The target was a type II toxin-antitoxin system VapC family toxin from an Omnitrophica bacterium.

Target sequence: MSGTSLLLDTNVAIDFLAGEEGAVSFLNDALKKESVIAVSQITRIELLSYPDISDEEQNKVKSFLDGIEVILITEEVEARAIEIRRRNRLKLPDALILATAIACESTLVSNDSQLIRADIPGATVMKIGQG

Starting nanobody, numbered sequentially along the chain: QVQLQESGGGLVQAGGSLRLSCAASGRTNIKFDMGWFRQAPGKEREFVATVFVSGGITVYADFVKGRFTLSRDNAKNMVYLQMNSLKPEDTAVYYCGAALVGFDDGSEERYPYWGQGTQVTVSS

Modelled complex:
């Protein structure tokens, strides 16, 4: 496989959609390296449920989601999220996103220090700017 | 890898029309927003038009509204820029770009993939 599998947390996806330089550069570089880029179903819900989203913003989100993989919350993801929450003080959305990354053998891309420090077995977490 | 190939450029008299095409190949399982930029000699590359994957929505730079029409054919992985009522100031190399999200302030930094360009020359 010539690229890696990356799962973006919601804030990284938001930063990319907003045009933040670091997120844009990171994701464009990942595309050039032929990485598989994905988000969890939780992230899709969070992006599409933003209150008072303009038509323009909604079209950006839909284009983004059409261009990547969206990973559903399966029984495996659920079971892993339950285990994570029993052993860690993570909010449910974070546990589901981590569980998704583990189940898909994907690297979670996140700037959240709590997720980076969690050191969950089977999880690999990468910060923006770590090549 | 994504490959973009522009075609359809050429010499045309003012008031005339040209149709530019951009063919996308390579990593075709990912759907990209596609757009056109242009660069005249001694100037910076500037945004012309983009078409979103979702909804078929198009956005045009102010200087070309009403004269240019962008369309896409997803079955052929093609986008087309129909340019009518051409003016000498439209003379430039026209580049096709592809990005996960192409709509915004016209920033070329959003576009990881570019074609090599096609020359459009409009004589007076």
């Amino acid at each position: 496989m010539s690229g890696t599998s990356l799962l973006l947390d919601t804030n990284v996806a938001i930063d990319f959609l907003a045009g933040e330089e670091g997120a844009v550069s990171f994701l464009n570089d990942a595309l050039k390296k032929e990485s598989v880029i994905a988000v969890s179903q939780i992230t899709r819900i969070e992006l599409l449920s933003y209150p008072d989203i303009s038509d323009e913003e909604q079209n950006k989100v839909k284009s983004f989601l059409d261009g990547i993989e969206v990973i559903l919350i399966t029984e495996e993801v659920e079971a892993r999220a339950i285990e994570i929450r029993r052993r860690n003080r993570l909010k449910l959305p974070d546990a589901l996103i981590l569980a998704t990354a583990i189940a898909c053998e994907s690297t979670l891309v996140s700037n959240d220090s709590q997720l980076i420090r969690a050191d969950i077995p089977g999880a690999t977490v990468m910060k923006i700017g770590q090549g | 890898q994504v490959q973009l190939q522009e075609s359809g450029g050429g010499l045309v008299q003012a008031g005339g029309s040209l149709r530019l095409s951009c063919a996308a190949s390579g990593r075709t399982n990912i759907k990209f927003d596609m757009g056109w930029f242009r660069q005249a000699p001694g100037k910076e590359r500037e945004f012309v038009a983009t078409v979103f994957v979702s909804g078929g929505i198009t956005v045009y730079a102010d200087f070309v509204k009403g004269r240019f029409t962008l369309s896409r054919d997803n079955a052929k992985n093609m986008v087309y820029l129909q340019m009518n009522s051409l003016k000498p100031e439209d003379t430039a190399v026209y580049y096709c770009g592809a990005a996960l999200v192409g709509f915004d302030d016209g920033s070329e930094e959003r576009y990881p993939y570019w074609g090599q360009g096609t020359q459009v020359t409009v004589s007076s």

All structures and binding effects described here came from computation rather than measurement.

The first design changed F to S at position 52, in the nanobody's CDR2 loop, and F to D at position 103, in CDR3. The old rings grazed target S63 and K60, respectively. The predicted effect was negative. Neither new residue held a steady contact, and binder Q1 lost its hydrogen bond to target K32. Small polar groups may have covered this surface poorly.

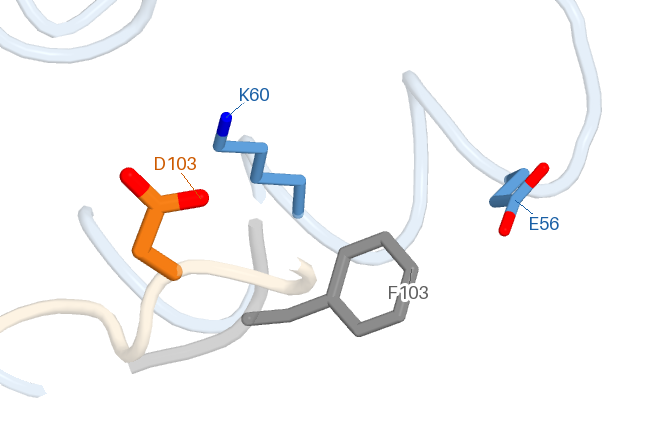
F to D at position 103, with the old side chain gray, the new one orange, and target E56 and K60 blue. Each close-up shows one of several predicted models, with close polar atoms joined by dashes; the text goes by what most predictions agree on, which may be fewer bonds.

Two CDR3 mutations came next: R to Y at position 110 and P to V at position 112. The arginine had rested against target G19, and the proline against N28 and K32. Predicted affinity was about unchanged, so the starting design stayed. The tyrosine hydrogen-bonded to the target's G19 backbone and reached V24, while the valine added target L31. Extra contacts alone were evidently not enough.

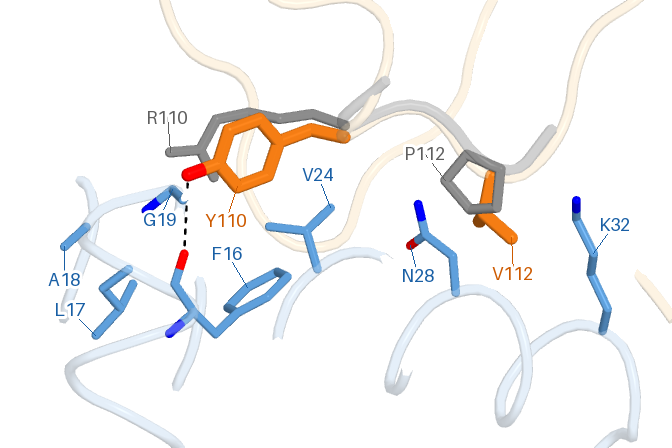
R to Y at position 110 and P to V at position 112, with target G19, V24, N28 and K32.

Another design replaced the same proline, seated against target N28 and K32, with a single mutation: P to Y at position 112. It was far less likely to bind, by the model, and had no reliable docked structure. A large ring probably could not fit against the target helix where proline and valine had.

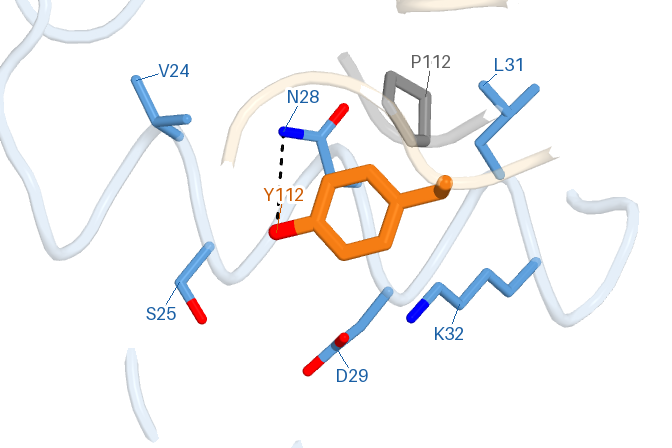
P to Y at position 112, near target N28, L31 and K32.

R to P at position 27, in CDR1, was paired with S to I at position 54, in CDR2. The arginine had hydrogen-bonded to the backbone of target L31 and S35 and leaned on E34. The serine lay against target K62, its backbone bonded to S63. The result was a large predicted loss, with no trustworthy pose. Proline cannot donate arginine's hydrogen bonds, though either mutation could have been responsible.

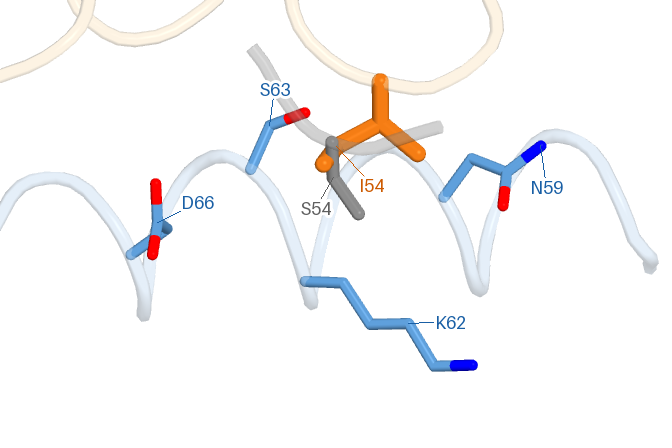
S to I at position 54, beside target K62, S63 and D66.

In CDR3, L to F at position 100 enlarged a residue nestled among target F16, L31, G67 and I68. Predicted affinity decreased sharply. The ring kept target F16, L31 and I68 and traded G67 for I37, while binder D104 gained a salt bridge to target K60. Those contacts did not explain the drop, but a rigid ring may have suited this hydrophobic patch less well than leucine.

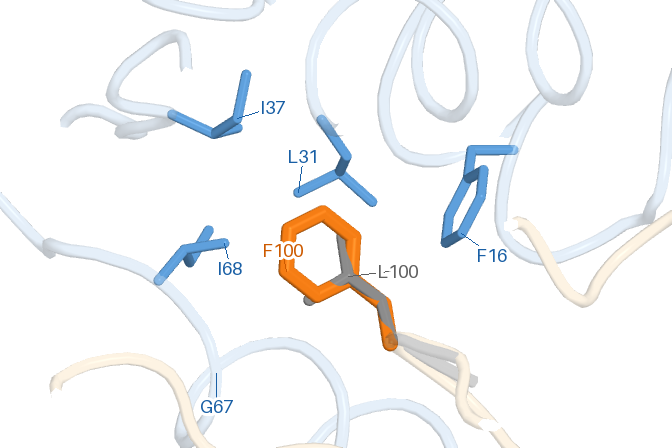
L to F at position 100, among target F16, L31, I37 and I68.

The next design combined L to V at position 100, in that same patch, with D to K at position 33, in CDR1, where the aspartate had hydrogen-bonded to target S63. It was greatly inferior by the score, and its placement was uncertain. Valine may have been too short to fill the patch, or lysine, unable to accept a hydrogen bond, may have been a poor partner for the serine.

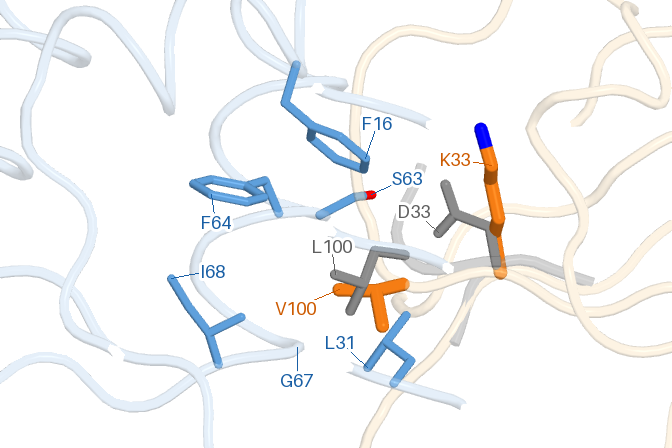
L to V at position 100 and D to K at position 33, overlaid on the earlier pose with target F16, L31 and S63.

K to L at position 31 altered a CDR1 residue that only brushed target D66 and G67. The predicted effect was strongly negative, and no dependable complex emerged. Such light contact hardly accounted for this, although the lysine's positive charge may have complemented the target's aspartate.

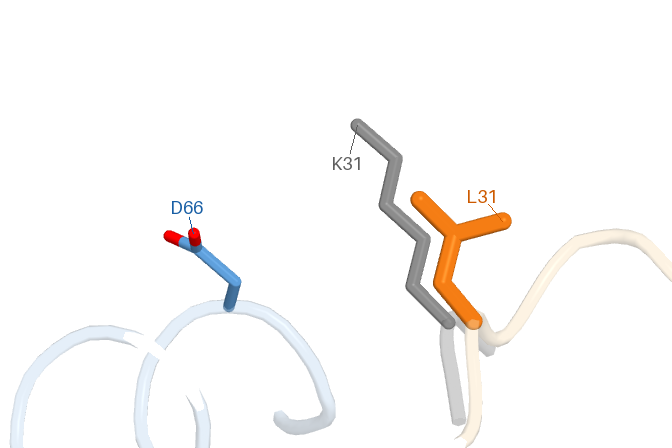
K to L at position 31, near target D66.

F to I at position 32, a CDR1 residue skimming target L31, was then tried with L to F at position 100, in the hydrophobic patch. The model found this design much less likely to bind and could not place it with confidence. Phenylalanine at 100 had already fared badly alone, so little could be learned about position 32.

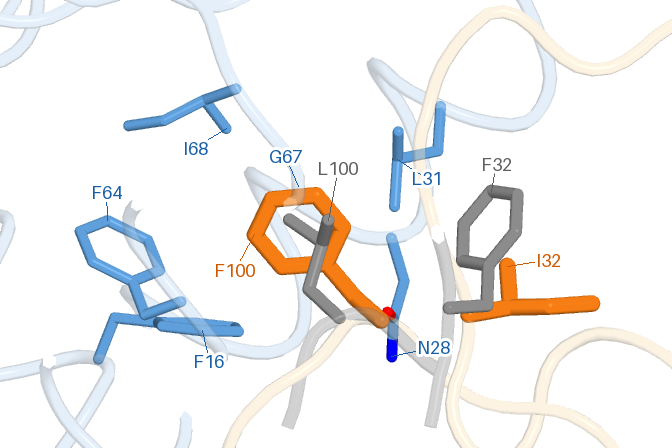
F to I at position 32 and L to F at position 100, with target F16, L31, F64 and I68.

The following design made N to D at position 29, in CDR1, and I to T at position 57, in CDR2. The asparagine had no lasting target contact, and the isoleucine lay against target N59. The pair brought a predicted gain and became the best design so far. The aspartate lightly touched target V36 and G67, and the threonine just reached N59. Binder S54 gained a hydrogen bond to target D66, while L100 left target I68. The loops may have settled more favorably, but neither mutation could be credited alone.

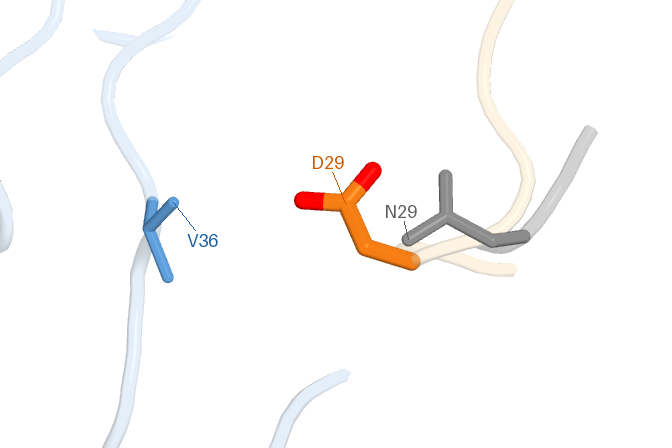
N to D at position 29, near target V36.

On that new background, D to R at position 29 reversed the charge of the residue grazing target V36 and G67. Predicted affinity decreased steeply. The arginine found no steady partner, binder R27 lost its bond to target L31, and binder V53 lost hold of target S63 and D66. A long positive side chain close to the binder's own R27 and K31 may have unsettled CDR1.

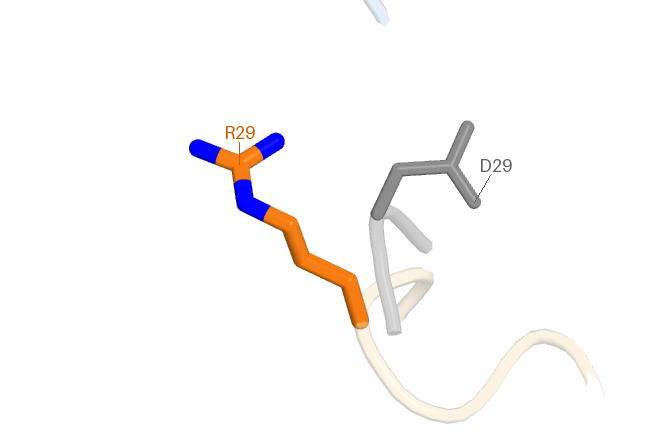
D to R at position 29, with the earlier binder overlaid on the new pose and no target residue close enough to draw.

Back in CDR3, R to S at position 110 accompanied P to D at position 112. The arginine had bonded to the backbone of target F16 and touched G19, and the proline still met target N28 and K32. A heavy predicted loss followed, without a credible pose. Serine probably lacked the reach of arginine or tyrosine, and aspartate may have been too polar for the proline's seat.

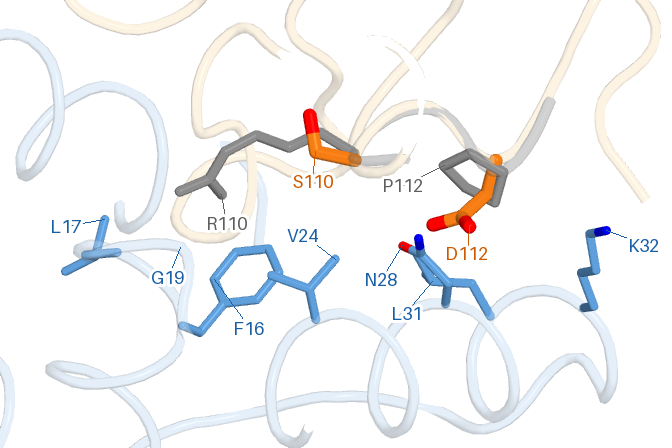
R to S at position 110 and P to D at position 112, overlaid on the earlier pose with target F16, G19, N28 and K32.

R to Y at position 27 replaced the arginine bonded to target L31 and S35, while P to V at position 112 replaced the proline against target N28 and K32. By the score, this design was far inferior. The valine again added target L31, but the tyrosine held nothing steadily, and binder Q1, K31 and F32 lost contacts too. Since valine had been tolerated in an earlier pair, losing the arginine's hydrogen bonds seemed the likelier cause.

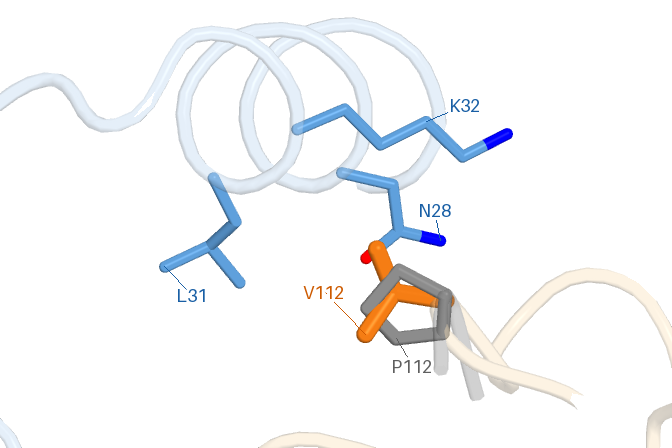
P to V at position 112, against target N28, L31 and K32.

L to F at position 100 was also tested on the best design so far, where the leucine touched target F16 and L31. The predicted effect was again strongly negative. The ring added target I37 and I68, but binder V53 came away from target D66, and binder F103 from target K60. Accommodating the ring may have pulled other parts of the interface out of place.

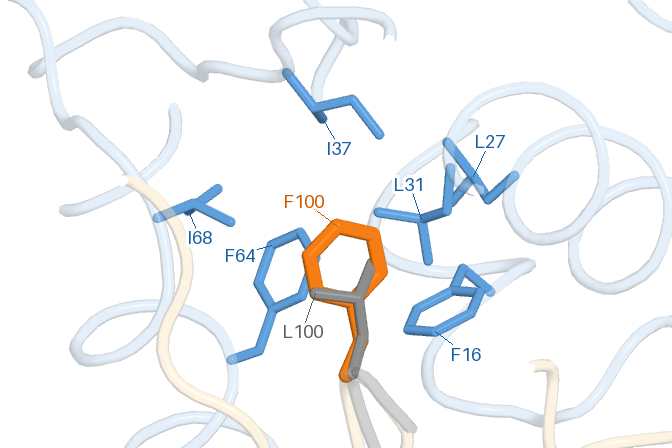
L to F at position 100, surrounded by target F16, L31, I37, F64 and I68.

Another CDR3 pair was L to Y at position 100, against target F16 and L31, and Y to T at position 111, which had only glanced off target N28. Predicted affinity decreased greatly, and the docking was unreliable. Tyrosine likely shared phenylalanine's shape problem while bringing a hydroxyl into a nonpolar site, though the threonine could also have contributed.

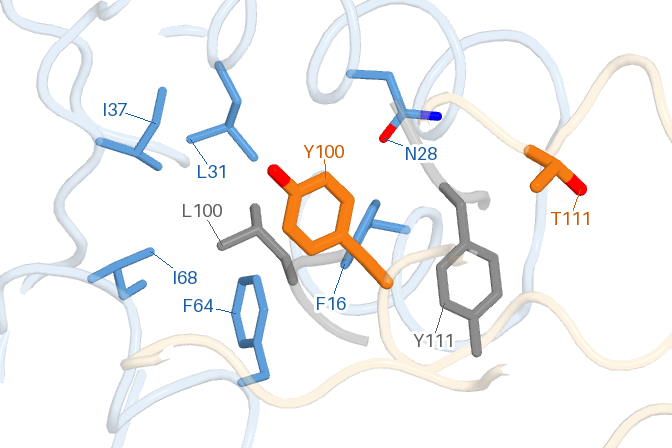
L to Y at position 100 and Y to T at position 111, with target F16, N28 and L31.

S to R at position 107 changed a CDR3 residue with no steady target contact. This design was more likely to bind, by the model, and became the best design so far. The arginine made no steady contact either, but binder L100 gained target F64, binder R110 formed a backbone hydrogen bond to target N28, and binder F103 moved from target K60 toward G19. The benefit was probably indirect, perhaps through the loop's shape or charge.

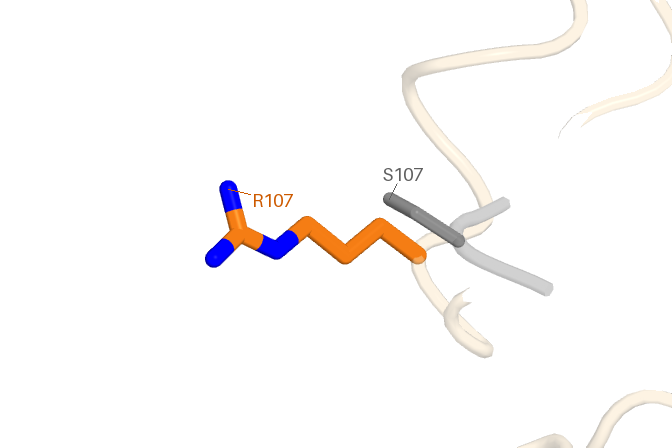
S to R at position 107, with no target residue close enough to draw.

Building on that, a design made V to I at position 53, in CDR2, and Y to W at position 113, at the end of CDR3. The valine's backbone had bonded to target S63, and the tyrosine had both touched target L31 and bonded to its backbone. The outcome was a predicted loss. Both replacements still touched those residues, but without the hydrogen bonds, and binder E109 sat near the like-charged target E21. Added bulk apparently did not make up for the lost bonds.

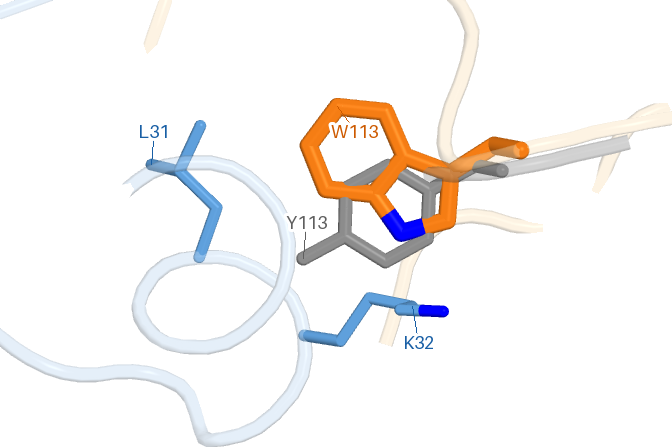
Y to W at position 113, beside target L31 and K32.

F to L at position 52 was combined with F to Y at position 103. In the best design so far, the first ring lay against target N59 and S63, and the second against target L17, G19 and V24. Predicted affinity increased, and both mutations were kept. The leucine preserved its predecessor's contacts, while the tyrosine lay against target E56 and K60, a charged surface that may have suited its hydroxyl. Binder R107 and R110 now bonded to the target backbone at G19 and F16, respectively, and binder D104 no longer sat close to target E56. The share owed to each mutation was unclear.

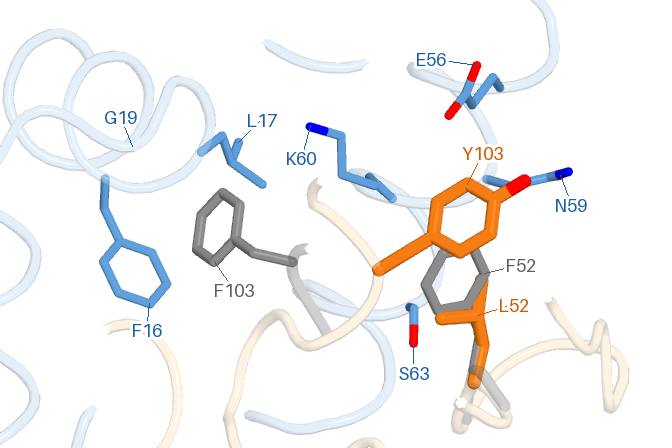
F to L at position 52 and F to Y at position 103, with target E56, N59, K60 and S63.

That design was the best overall, with a confidently modelled interface and a large predicted gain over the start. It carried D29, L52, T57, Y103 and R107.

Final sequence: QVQLQESGGGLVQAGGSLRLSCAASGRTDIKFDMGWFRQAPGKEREFVATVLVSGGTTVYADFVKGRFTLSRDNAKNMVYLQMNSLKPEDTAVYYCGAALVGYDDGREERYPYWGQGTQVTVSS

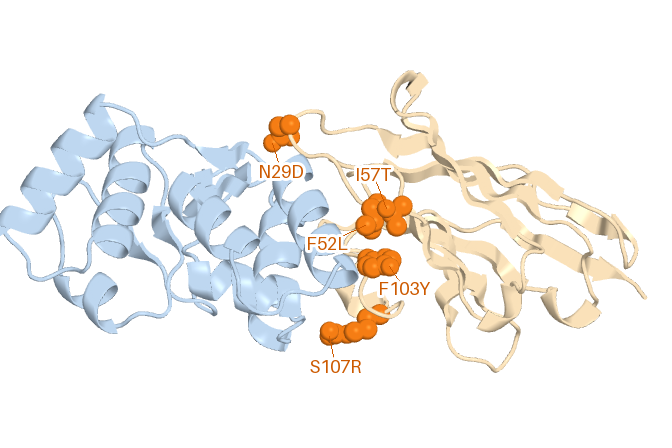
The final complex, with the target pale blue, the binder pale orange and the mutated side chains as orange spheres.

For this target, the predictions favored a hydrophobic core of binder L100 and V101 against target F16, L31 and F64. Around it, they favored hydrogen bonds to exposed target backbone, from binder R27 and Y113 near target L31 and from binder R107 and R110 along target F16 to G19. Binder D33, V53 and S54 supplied hydrogen bonds to target S63 and D66, and binder D104 paired with target K60. The preferred binder also had lysine at 31, a compact residue such as proline at 112, and leucine at 52 together with tyrosine at 103.

The clearest things to avoid in the binder, by the model, were phenylalanine at 100, tyrosine at 112, leucine at 31 and arginine at 29. Paired mutations also argued, less directly, against any other replacement tried at 100 and against giving up the hydrogen bonds at 27 or 113. The predicted gains came from keeping the core residues and adjusting those around them.